User: Which surface does this minibinder cover on its target, a bacterial HTH hxlR-type domain-containing protein?

Target: MEVMGGKWKSCIIQELSLGAKRPSELHRLFEEASPRVINQQLKELEMHGIVKKKIFSELPPHSEYSITETGKSLLPIIEQLEEWGDHFRPTMKKLLDMEDEIQS

Starting binder: MSKKERFDSAMAEIRDDLERFILAYGEAVRNPGSEGLKAYLDELEKLLGSFISNLKIMEEVLKSGGLSEEEAKSFESKIEAFEKLRDEVKSLKQ

Structure prediction before any mutation:
């Protein structure tokens, strides 16, 4: 299922931990969200010090986002949730199968 | 509510708490002080509590369907780890 209600922050943080990226690169990675939504998420993360924006003053100007040290310190929590999801995939399948069998 | 719907709801709660925690953490680092630290620890405690609660719900749902020993150990290990972390967060708030 699609992530709802602007819940892209953890995904953006994980991608930026792999290296600085332009907004257009993130738009391509997260096609299910509109560019406007992704840009709004980036703005919020920047305002709270999780990512930083660097503007290259060449013509035409362009920008890149990178993770800050504060953002890097969040990765252990995000990675724990991702590890749990990987563990849970077979259990999720069992849950769906069990719903059909455990009617009594 | 179906088991799938309960699982999806639990995951949505965790993701929502994570989003709020991310912002609170950033604010606490940007504006250090007792109010910022308290807000960060409050949101971290909420996130851990939500995660623990949802793991326990999932374990209970699977009990009737025959959870393997490996799966049971995995759930118990994750619950214990997050409970320990939440206890540490609670002690930091005192």

Model: It covers a largely hydrophobic, helical face running through target Leu74, Leu81, Trp84, Phe88 and Met92, plus a more polar patch around Lys7, Lys9 and His48. All structures and binding changes here are computed, not measured.

User: Classify the effect of F7V+K78R on binding: increased, decreased or unchanged.

Model: Essentially unchanged, as predicted. Binder Val7 only grazes target Met92, where the larger Phe7 packs. Binder Arg78 keeps the lysine's salt bridge to target Glu83 and adds contact with Trp84. The starting design remains the current lead.

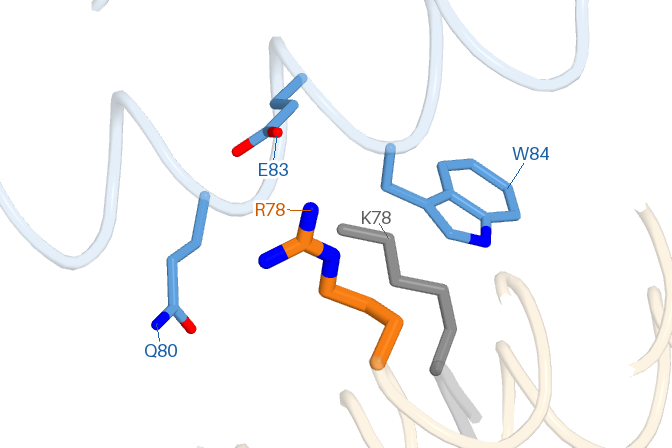
K78R near target Gln80, Glu83 and Trp84, with the old side chain gray, the new one orange and target residues blue. Here and below, any dashes link polar atoms that lie close in one sampled model; a bond that most other predictions lack is treated as absent in the text.

User: Should I expect L23H+V29I to boost binding?

Model: No, expect a decline. In the current lead, binder Leu23 rests against target Lys9 and His48, and binder Val29 against target Thr70. The mutant cannot be placed reliably, and either edit could be responsible.

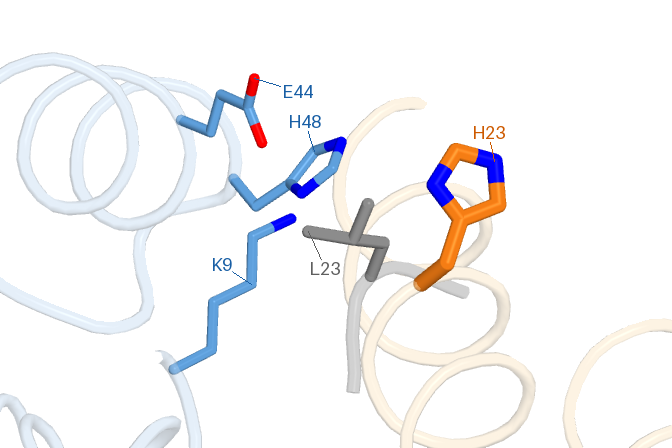
L23H beside target Lys9, Glu44 and His48.

User: State how L62E alters the interaction.

Model: It is predicted to leave it much the same. On helix 2, binder Glu62 keeps the leucine's contact with target Leu95 and adds Met92, perhaps through its nonpolar stem. The current lead stays.

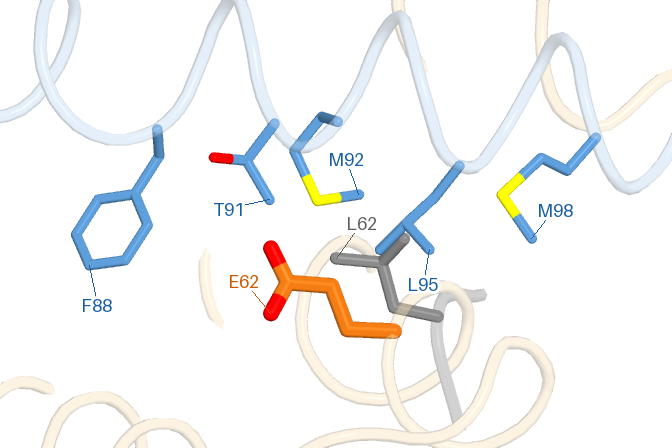
L62E among target Phe88, Thr91, Met92 and Leu95.

User: Would Y25W+L62F bind better or worse than the current lead?

Model: Worse, by prediction, with no dependable bound structure. Binder Tyr25 lies against target Thr70 and Leu74 and hydrogen-bonds to Ser73, while binder Leu62 meets target Leu95. Losing the tyrosine hydroxyl could matter, as could added bulk at either position.

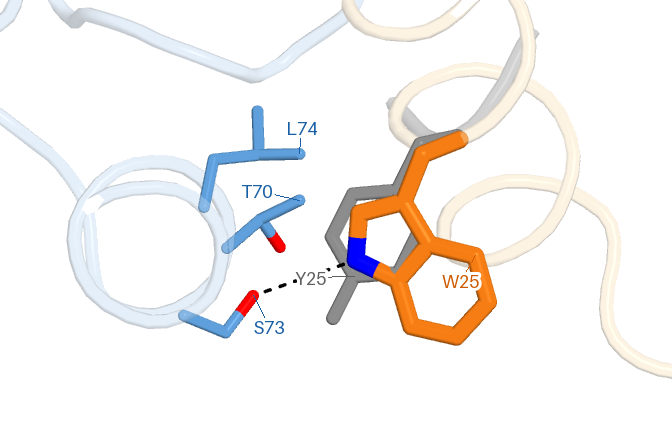
Y25W near target Thr70, Ser73 and Leu74.

User: Thinking about L23N. Worth it?

Model: Probably not; binding is predicted to fall. The mutant's placement is uncertain, but this single edit suggests that target Lys9 and His48 prefer leucine's nonpolar surface to a polar amide at binder position 23.

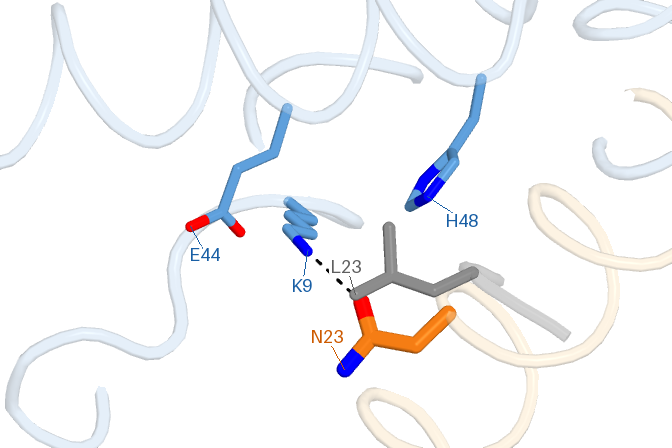
L23N beside target Lys9, Glu44 and His48.

User: How would you classify the effect of E19W+L55F?

Model: Decreased predicted binding, without a trustworthy pose. Binder Glu19 forms a salt bridge with target Lys9 and hydrogen-bonds to its backbone, while binder Leu55 sits against target Trp84 and Phe88. A larger aromatic might crowd either site.

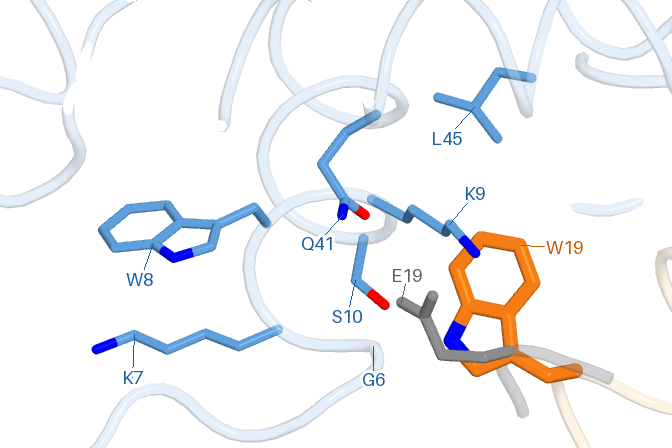
E19W near target Gly6, Lys7, Trp8, Lys9 and Ser10.

User: Should I expect a boost from D16A?

Model: No, expect little change. Binder Asp16 pairs with target Lys7, whereas alanine makes no lasting contact, so that salt bridge looks dispensable. The current lead stays.

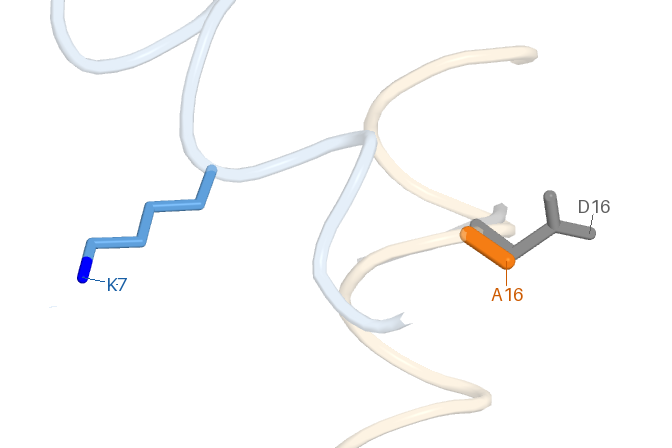
D16A opposite target Lys7.

User: How does M11I alter the interaction?

Model: It leaves the modelled interaction about as strong. Binder Met11 touches target Trp84, and the shorter isoleucine does not. As with L62E and D16A, the bridge from binder Lys78 to target Glu83 also disappears at no evident cost. The edit is not kept.

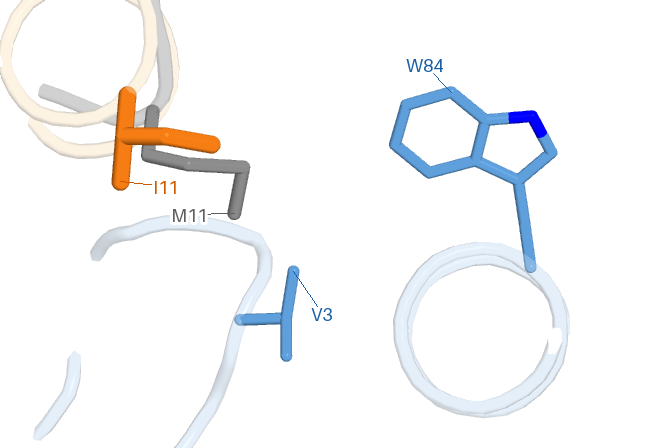
M11I near target Val3 and Trp84.

User: Would M1S bind better or worse than the current lead?

Model: Far better, by prediction, and it becomes the current lead. At the binder's N-terminus, Met1 has no stable contact, and Ser1 merely brushes target Leu96 and Glu99. Elsewhere, binder Ile22, Glu27 and Phe82 gain packing on target Lys9, His48 and Leu81 respectively, while binder Phe51 leaves target Trp84 and binder Leu62 leaves target Leu95. The binder may settle differently, but the serine's own contacts do not explain so large a gain.

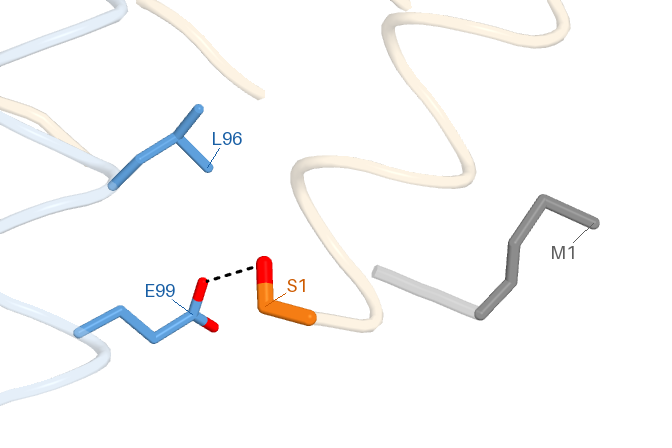
M1S near target Leu96 and Glu99, with the old binder laid onto the new pose.

User: Is F21Y+L23T worth trying?

Model: Probably not; predicted binding falls sharply, and no convincing pose emerges. Binder Phe21 lies on target Leu74 and Ile77, a greasy spot that may resist a hydroxyl. Threonine replaces binder Leu23 against target Lys9 and His48, echoing L23N, though the two edits cannot be separated.

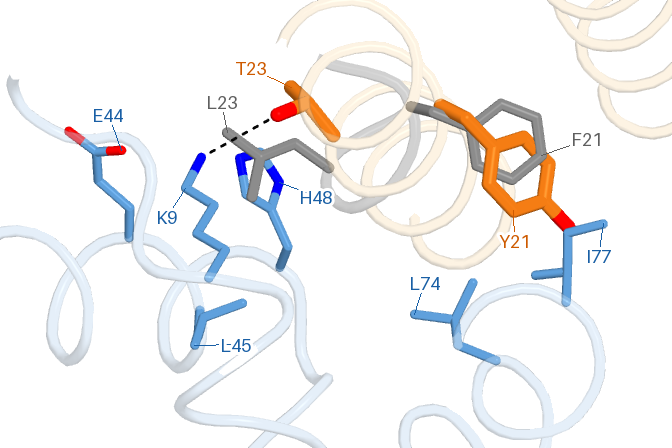
F21Y and L23T near target Lys9, His48, Leu74 and Ile77.

User: Classify the effect of D16H+G26T.

Model: Greatly decreased in the prediction, with the binder's position unresolved. In the current lead, binder Asp16 just skims target Lys7, and binder Gly26 lightly touches target His48, Ile50 and Thr70. Since D16A is tolerated, crowding by threonine is a plausible cause, though histidine could contribute.

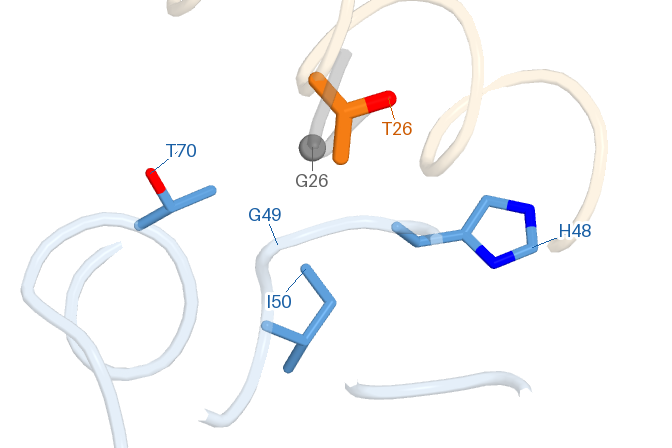
G26T facing target His48, Gly49, Ile50 and Thr70.

User: Should I expect E19D to boost binding?

Model: No, expect a steep decline. Binder Asp19 keeps the salt bridge to target Lys9 but loses the glutamate's hydrogen bonds to the Trp8 and Lys9 backbone. Binder Ile14, Leu18 and Glu27 also lose some packing. Aspartate is one methylene shorter, so reach seems to matter more than charge.

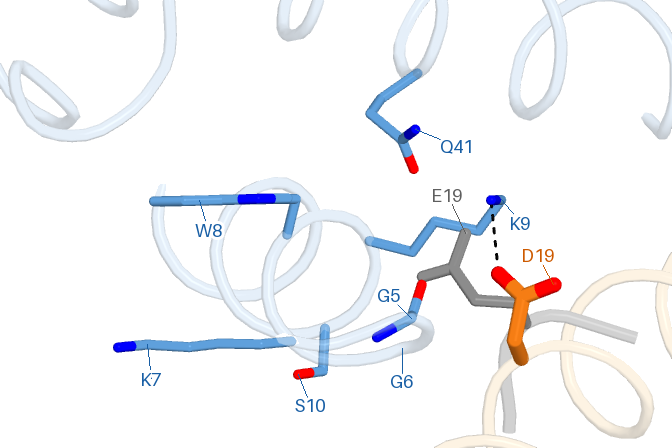
E19D beside target Gly6, Lys7, Trp8, Lys9 and Ser10.

User: State how K4I+R30L alters the interaction.

Model: The predicted interaction is greatly diminished. Binder Ile4 retains the lysine's contact with target Leu96 and adds Lys93. Binder Leu30 touches target His48 and Gly49 but cannot make the arginine's hydrogen bond to the Met47 backbone, and binder Ile22 loses contact with target Lys9 and Ser10. The missing bond is a reasonable suspect, but neither edit is tested alone.

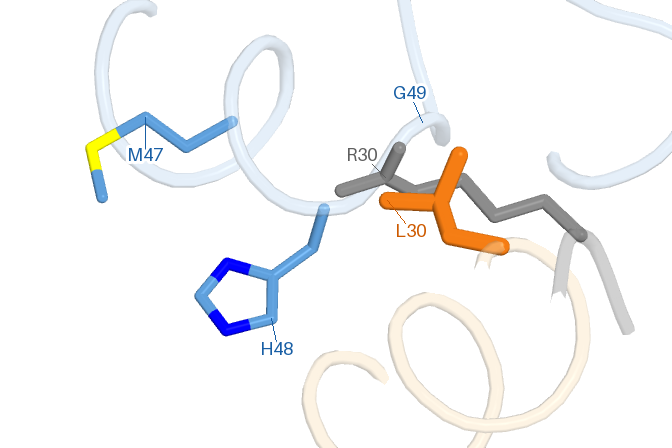
R30L near target Met47, His48 and Gly49.

User: Would M11K+E19Q bind better or worse than the current lead?

Model: Better, by prediction, so both edits join M1S in the current lead. Binder Met11 only grazes target Trp84, and Lys11 makes no persistent contact. Binder Gln19 gives up the salt bridge to target Lys9 and the bond to Trp8, but keeps the Lys9 backbone hydrogen bond and adds one to Ser10. Binder Glu27 also gains a hydrogen bond to target His48. Glutamine's glutamate-like length fits the idea that reach matters, although the credit belongs to the pair.

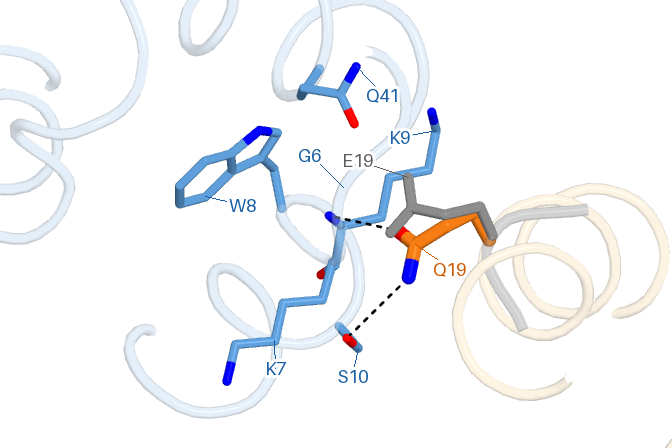
E19Q beside target Gly6, Lys7, Trp8, Lys9 and Ser10.

User: Thinking about E70S. Worth it?

Model: Not for binding; no real change is expected. Neither glutamate nor serine at this spot on binder helix 3 holds a contact with the target. The current lead stays.

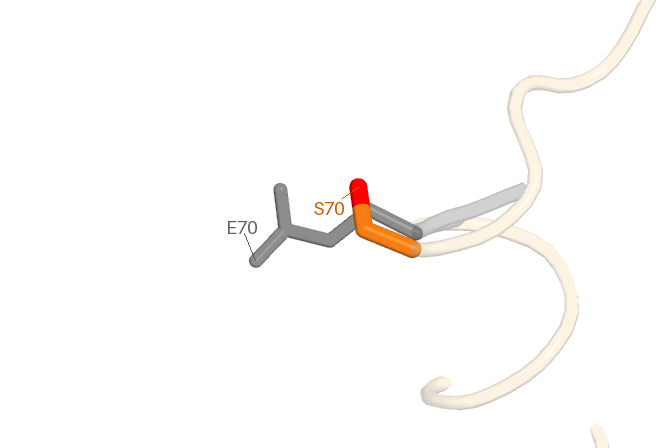
E70S, with no target residue close enough to draw.

User: Classify the effect of R15D+M58I.

Model: Roughly unchanged in the prediction, so neither is kept. Binder Asp15 touches target Lys7 as the arginine does, though it brings a like charge near Glu82. Binder Ile58 preserves the methionine's packing on target Trp84.

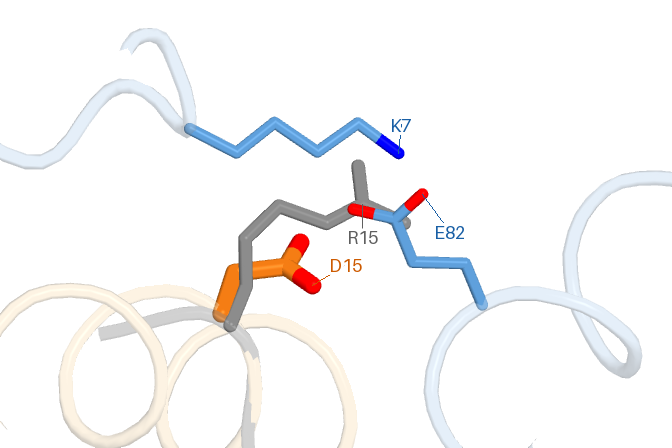
R15D near target Lys7 and Glu82.

User: Which design is best overall?

Model: The M1S+M11K+E19Q mutant, predicted to bind far better than the start, with a confidently modelled interface: SSKKERFDSAKAEIRDDLQRFILAYGEAVRNPGSEGLKAYLDELEKLLGSFISNLKIMEEVLKSGGLSEEEAKSFESKIEAFEKLRDEVKSLKQ

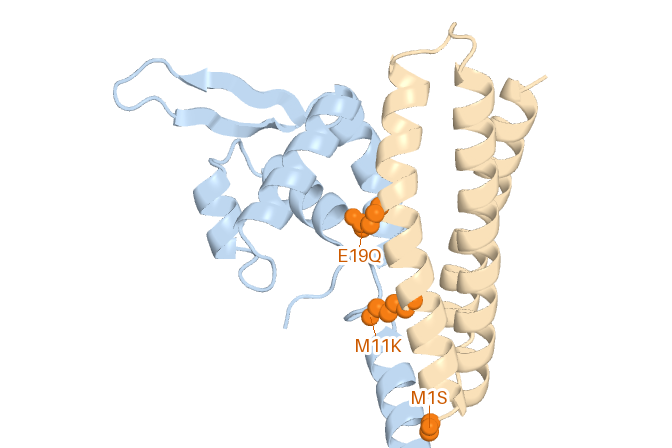
The final complex, with the target pale blue, the binder pale orange and side chains that differ from the start as orange spheres.

User: What does this target want from a binder?

Model: The predictions favor a helix 1 that lays hydrophobic Ile14, Leu18, Phe21 and Ile22 across target Ile13, Leu74, Ile77 and Leu81, with Leu23 against target Lys9 and His48. Binder Leu55, Met58, Leu62 and Phe75 extend the nonpolar cover over target Trp84 and Phe88.

Binder position 19 appears to need a polar side chain long enough to hydrogen-bond to the target's Lys9 backbone, with charge optional. The best design also has serine at position 1, for unclear reasons, and keeps Tyr25 and Arg30, which bond to target Ser73 and the Met47 backbone.

The predictions disfavor shortening binder residue 19 or making residue 23 polar. More tentatively, since the evidence comes from paired edits, avoid enlarging binder Gly26 or replacing Tyr25 or Arg30. The peripheral salt bridges from binder Asp16 and Lys78 appear to add little.